Mutants of a minibinder against a bacterial STAS/SEC14 domain-containing protein

The target is a bacterial STAS/SEC14 domain-containing protein.

Target sequence: MLGQIWVEVVGDLIIARVRGEPTESLLKECQEKVLFLVKDARRGKVLYDTLEMEAPPVDVPLAQRQLDAQLGPVTLRRAVVVPNSKLAYLARLAFGEGDYRVFYNDLSSAIKWLSESTL

Starting binder sequence: SVIVPEDSVEAVEESAEDPEFRLALRAARVLIRELRARGHRVVVEIPSGLNQYGIIEYMALVQVLRGDSARVAFVVFYDPDEGRPAVLRSKQ

Co-folded model of the target and the binder:
């Protein structure tokens, strides 16, 4: 079972899709691509589509949390679309108290929530 | 998050109002006994608060102490999809 990622800009959003069982290195690559697009394409909203993601060992989201903590003062809003409670808990491990929300099997609500930003 | 010493987890379980959380903590206590039997010193991190949708989080991070640091060995949570506690392991 092979982990795969796709990261692209769609309108105002960065969309990162993960399929299969990700390794620590695959998710690190995913984050690096997202952060590159935040800077290069001037985006601050990310949709993580994990509907086809398999739950990795806890080492993986904990490594993601450390990587995220090293970003410094980057303003990044995240929507995480998950297929089940295991992935919801893993998202909590990865993003902690950051600016994110979890959506169960609901891509459209996630997109809507990200799109409703106001200043 | 609250860090709970290994010998205090039973008291947290007894005072918890949520039956799903009690089940998760009970499962964590089993893992703690196994780790202690192997000579490890253990603490438990319990994340605080609700997720962004107000869903109560029922998990405990069972950590092994190594000198001045702690390493997560298990994450125990109540899995509503399965109707029982679940264990997520470190790769070690």
């Amino acid at each position: 079972m092979l982990g795969q990622i796709w990261v692209e800009v769609v309108g105002d959003l960065i969309i990162a899709r993960v399929r299969g069982e990700p390794t620590e290195s695959l998710l690190k690559e995913c984050q690096e691509k997202v952060l590159f697009l935040v800077k290069d394409a001037r985006r601050g909203k990310v949709l993580y589509d994990t509907l086809e993601m398999e739950a990795p060992p806890v080492d993986v989201p904990l490594a993601q949390r450390q990587l995220d903590a090293q970003l410094g003062p980057v303003t990044l809003r995240r929507a995480v679309v998950v297929p089940n409670s295991k992935l919801a808990y893993l998202a909590r491990l990865a993003f902690g108290e950051g600016d994110y929300r979890v959506f169960y099997n609901d891509l459209s609500s996630a997109i809507k929530w990200l799109s409703e930003s106001t200043l | 998050s609250v860090i709970v010493p290994e010998d205090s987890v039973e008291a947290v379980e007894e005072s918890a109002e949520d039956p799903e959380f009690r089940l998760a903590l009970r499962a964590a206590r089993v893992l703690i006994r196994e780790l202690r039997a192997r000579g490890h010193r253990v603490v438990v991190e319990i994340p605080s608060g609700l997720n962004q949708y107000g869903i109560i989080e029922y998990m405990a991070l069972v950590q092994v102490l190594r000198g001045d640091s702690a390493r997560v060995a298990f994450v125990v949570f109540y899995d509503p999809d399965e109707g029982r506690p679940a264990v997520l392991r470190s790769k070690q």

All structures and outcomes below are computational predictions, and none has been tested experimentally.

The model suggests that Phe77Asp leaves affinity lower than in the starting design. Phe77, on the binder's third strand, lies against target Lys86 and Tyr89, whereas the mutant cannot be placed reliably on the target. A short, charged side chain is probably a poor substitute for a ring covering this helical surface.

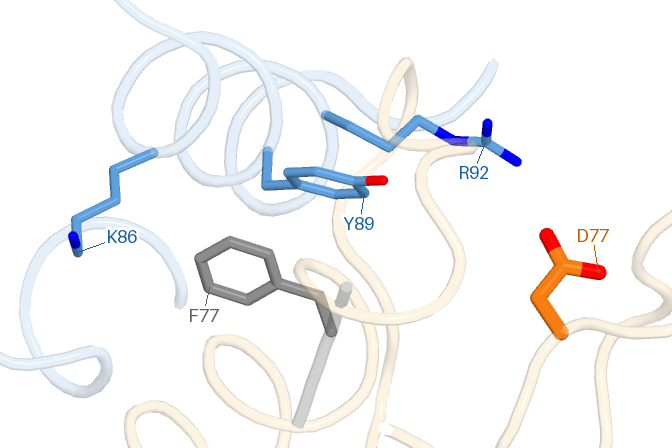
Phe77Asp laid onto the earlier pose, with the old side chain gray, the new one orange and target Lys86, Tyr89 and Arg92 blue. In every panel, a dashed line is a polar contact in that particular model; the text follows the consensus of the predictions, so the two can differ.

Judged against the starting design, Asp79Glu confers diminished predicted binding. Binder Asp79, further along the same strand, only grazes target Ser85, yet lengthening it leaves the binding mode uncertain. So slight a contact does not explain the loss.

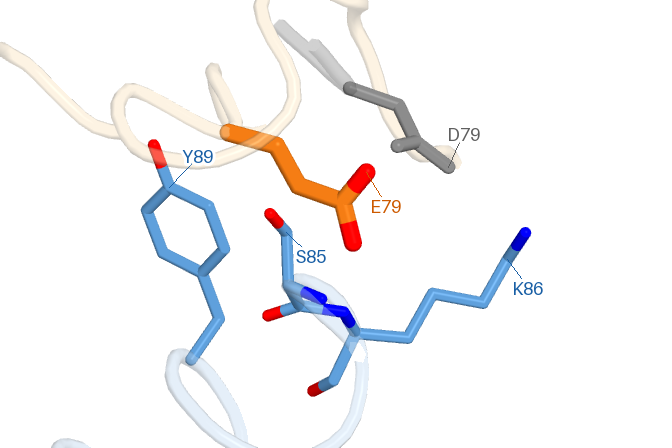
Asp79Glu laid onto the earlier pose, near target Ser85, Lys86 and Tyr89.

With Pro80Ser, the binder is expected to grip the target more loosely. Its loop residue Pro80 rests on target Ser85, and no dependable complex emerges with serine. Proline may contribute both a contact surface and a stiffer loop.

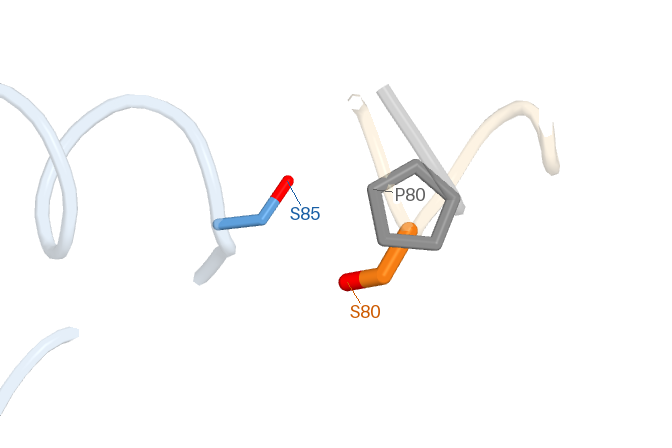
Pro80Ser beside target Ser85.

Predicted affinity for Asp81Pro declines from that of the starting design. Asp81, in the same binder loop, hydrogen-bonds to the backbone of target Ser85, while the mutant has no well-defined placement. Proline lacks a polar side chain to make this bond and may also distort the loop.

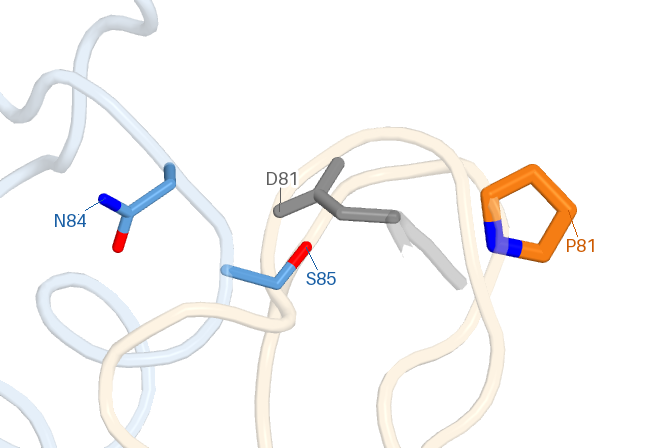
Asp81Pro laid onto the earlier pose, near target Asn84 and Ser85.

The double mutant Phe77Asn + Asp81Glu underperforms the starting design in the predictions. It alters both the ring lying on target Lys86 and Tyr89 and the side chain bonded to target Ser85, and its docking is uncertain. Either mutation could be responsible.

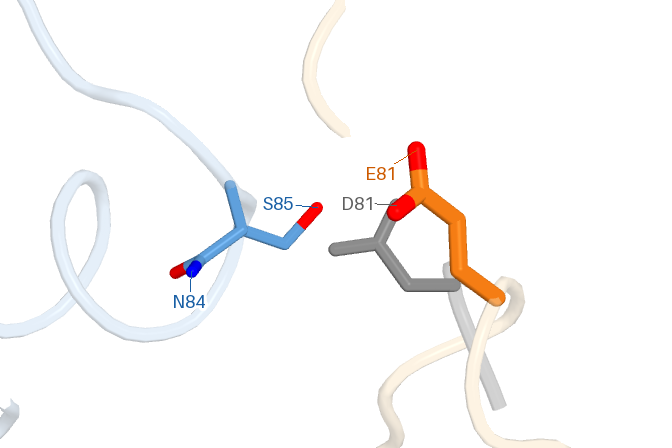
Asp81Glu laid onto the earlier pose, near target Asn84 and Ser85.

In the model, Asp79Gly seems to bind less strongly than the starting design. Glycine removes the side chain that brushes target Ser85, and the complex again lacks a reliable geometry. Since glutamate also fares worse, aspartate's particular size may suit the end of this binder strand.

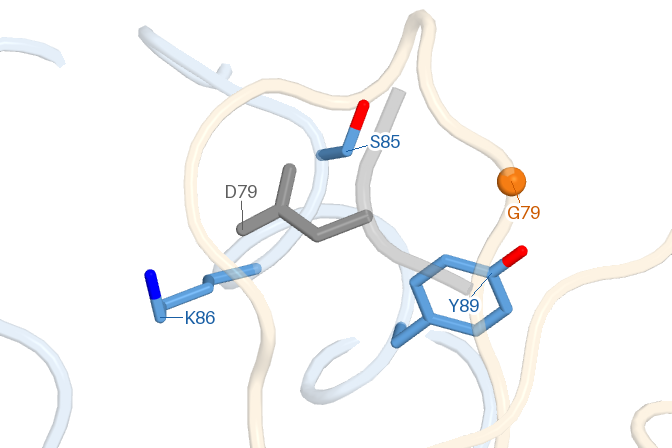
Asp79Gly laid onto the earlier pose, near target Ser85, Lys86 and Tyr89.

The model suggests that Phe77Tyr leaves affinity far higher than before, making this mutant the best design so far. Tyrosine keeps the contact with target Tyr89 but not Lys86. Elsewhere, binder Asn51 now meets target Glu97 and hydrogen-bonds to the backbones of target Gly98 and Tyr100. Binder Gln52 stops packing against target Arg101, and binder Tyr53 loses its bond to the target Val102 backbone. Keeping a ring plausibly preserves local packing, but how the added hydroxyl rearranges the other contacts is unclear.

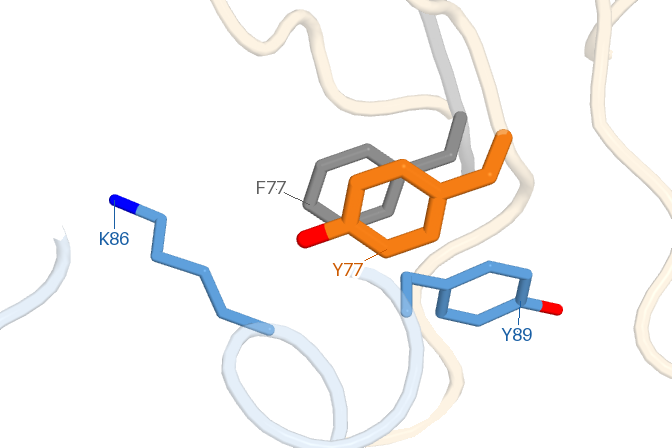
Phe77Tyr with target Lys86 and Tyr89.

Judged against the best design so far, Tyr53Asp confers greatly diminished predicted binding. In that design, binder loop residue Tyr53 hydrogen-bonds to target Arg77 and Asp99 and lies against target Asp99, Tyr100, Arg101 and Trp113. Aspartate makes no lasting contact, and binder Asn51 and Gln52 also lose interactions. It is probably too small to cover this patch and may be repelled by target Asp99.

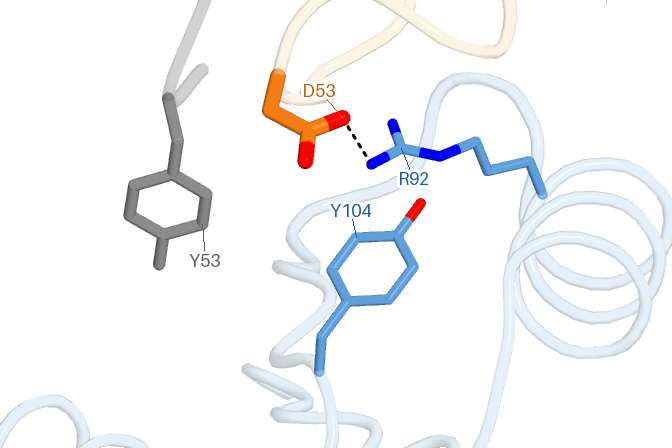
Tyr53Asp with target Arg92 and Tyr104, the old binder laid onto the new pose.

Once Glu57Arg is made, the binder is expected to hold the target far more loosely than the best design so far. Glu57, on the binder's second strand, sits against target Tyr89 and Arg92, and the mutant finds no convincing placement. A positive charge facing target Arg92 is a likely cause.

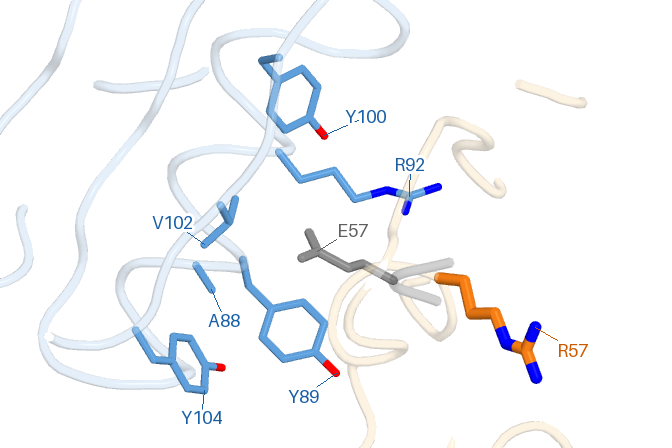
Glu57Arg among target residues including Tyr89, Arg92 and Tyr100.

For Leu61Ile, predicted affinity declines from the best design so far. Both side chains touch target Leu93 from the second strand, but binder Asn51 loses its bond to target Gly98, and binder Val75 leaves target Val58. Branching closer to the backbone may disturb the fit even though hydrophobicity is retained.

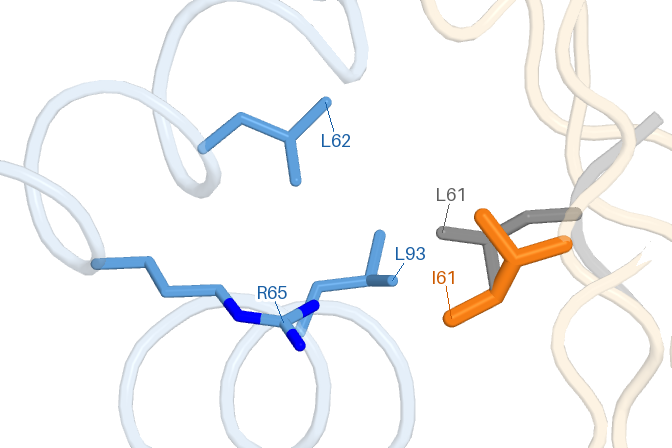
Leu61Ile with target Leu62, Arg65 and Leu93.

Asp68Glu + Arg89Gln is predicted to underperform the best design so far by a wide margin. Binder loop position 68 has no persistent target contact with either residue. On the fourth strand, binder Arg89 shares a backbone-to-backbone hydrogen bond with target Val58, which glutamine merely skims. Binder Asn51 also loses its contacts with target Glu97, Gly98 and Tyr100. These losses may outweigh the contacts gained elsewhere, although neither mutation is tested alone.

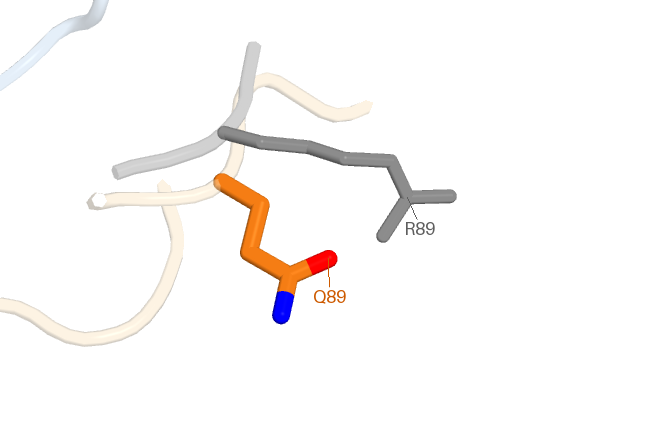
Arg89Gln, with no target residue near enough to be drawn.

In the model, Val75Leu + Tyr77Phe appears to bind more strongly than the best design so far, and both mutations are carried forward. On the third strand, position 75 keeps target Leu93 and exchanges target Val58 for Tyr89, while the restored Phe77 covers target Lys86 as well as Tyr89. Binder Asp79 and Glu82 gain salt bridges to target Lys86, although binder Val72, Leu88 and Lys91 lose contacts with target Leu62, Val58 and Glu24, respectively. Since tyrosine is preferred to phenylalanine alongside Val75, the gain probably depends on the longer reach of leucine.

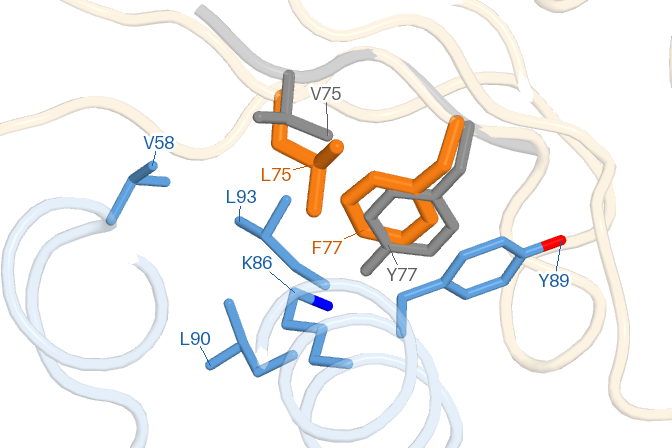
Val75Leu + Tyr77Phe with target Val58, Lys86, Tyr89, Leu90 and Leu93.

The model suggests that Pro47Val raises affinity further, and this mutant becomes the best design so far. Pro47, on the binder's first strand, scarcely reaches target Arg92, whereas valine settles against target Leu93. Valine generally suits a strand better than proline, so backbone geometry and hydrophobic contact may both contribute.

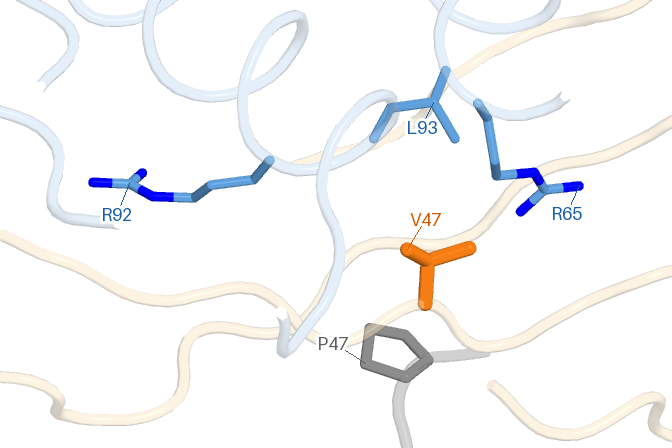
Pro47Val with target Arg65, Arg92 and Leu93.

Compared with the best design so far, Phe77Tyr + Arg89Trp confers much weaker predicted binding. Binder Trp89 keeps the backbone bond to target Val58, and binder Tyr77 retains target Tyr89 but not Lys86. Binder Asp79 loses its salt bridge to that lysine, while binder Pro80 and Asp81 lose their packing and hydrogen bond to target Ser85. Tyrosine is favorable in the starting background, so the loss may reflect its changed surroundings, the tryptophan, or both.

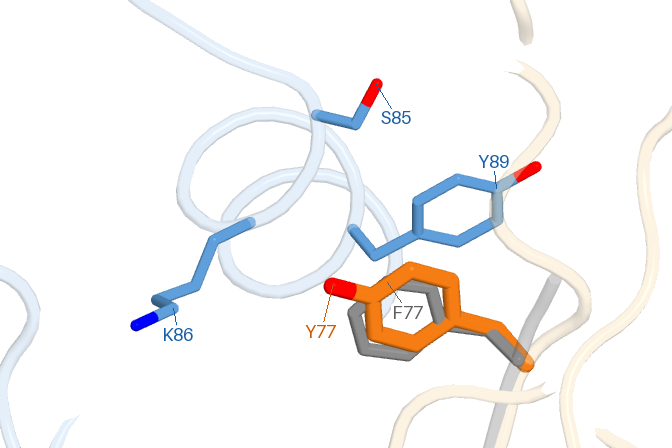
Phe77Tyr with target Ser85, Lys86 and Tyr89.

With Glu45Tyr + Phe77His, the binder is expected to grip far more loosely than the best design so far. The mutations remove the first-strand charge that pairs with target Arg65 and put a smaller, more polar ring at the position facing target Lys86 and Tyr89. No trustworthy complex results, and the two effects cannot be separated.

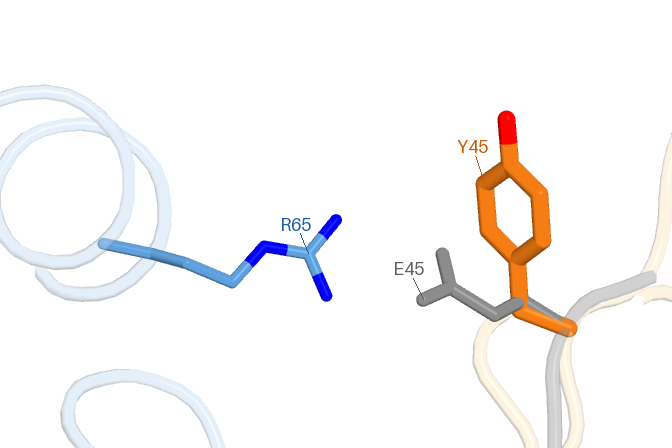
Glu45Tyr laid onto the earlier pose, beside target Arg65.

Predicted affinity for Gln52Trp falls steeply from the best design so far. Binder loop residue Gln52 pairs its backbone with that of target Val102 and leans on target Phe103. Tryptophan holds no stable contact, the binder shifts, and its Leu50 leaves target Glu97. The bulky ring may keep the loop from lying along the target strand.

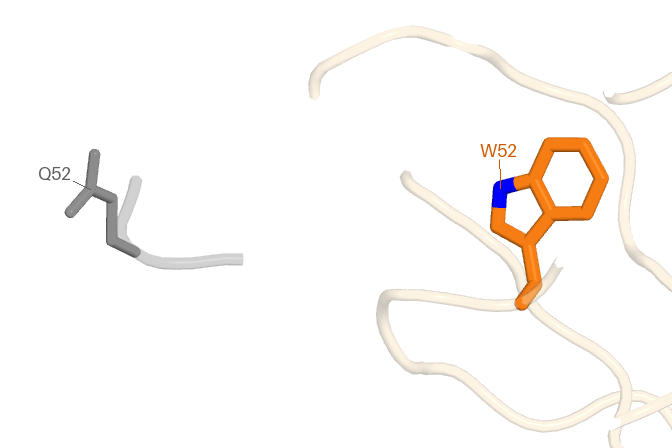
Gln52Trp with the old binder laid onto the new pose and no target residue near enough to be drawn.

The best design overall differs from the start by Pro47Val + Val75Leu. It ranks far above the starting design, and its interface is predicted with confidence.

Final binder sequence: SVIVPEDSVEAVEESAEDPEFRLALRAARVLIRELRARGHRVVVEIVSGLNQYGIIEYMALVQVLRGDSARVAFLVFYDPDEGRPAVLRSKQ

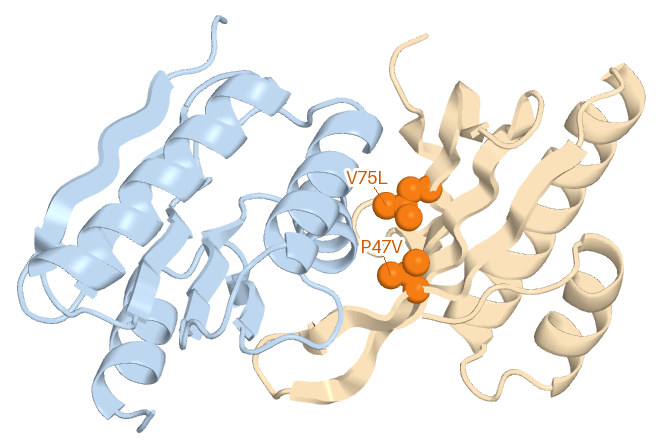
The final complex, with the target pale blue, the binder pale orange and the side chains that differ from the start as orange spheres.

The predictions favor a binder sheet that covers target Tyr89 and Leu93 with hydrophobic side chains, namely Val47, Met59, Leu75 and an aromatic residue at 77. Tyrosine is preferred there alongside Val75, but the best combination is phenylalanine with Leu75. Around this patch, acidic binder residues meet the target's positive charges: Glu45 pairs with target Arg65, Glu57 with target Arg92, and Asp79 and Glu82 with target Lys86. Binder Pro80 and Asp81 hold target Ser85, and backbone hydrogen bonds join binder Gln52 to target Val102 and binder Arg89 to target Val58.

The predictions disfavor aspartate at binder position 53 or 77, arginine at 57, tryptophan at 52 and every replacement tried at 79 to 81. Even the conservative Leu61Ile lowers predicted binding. The evidence against changing binder Glu45 or Arg89 is less direct because it comes only from double mutants.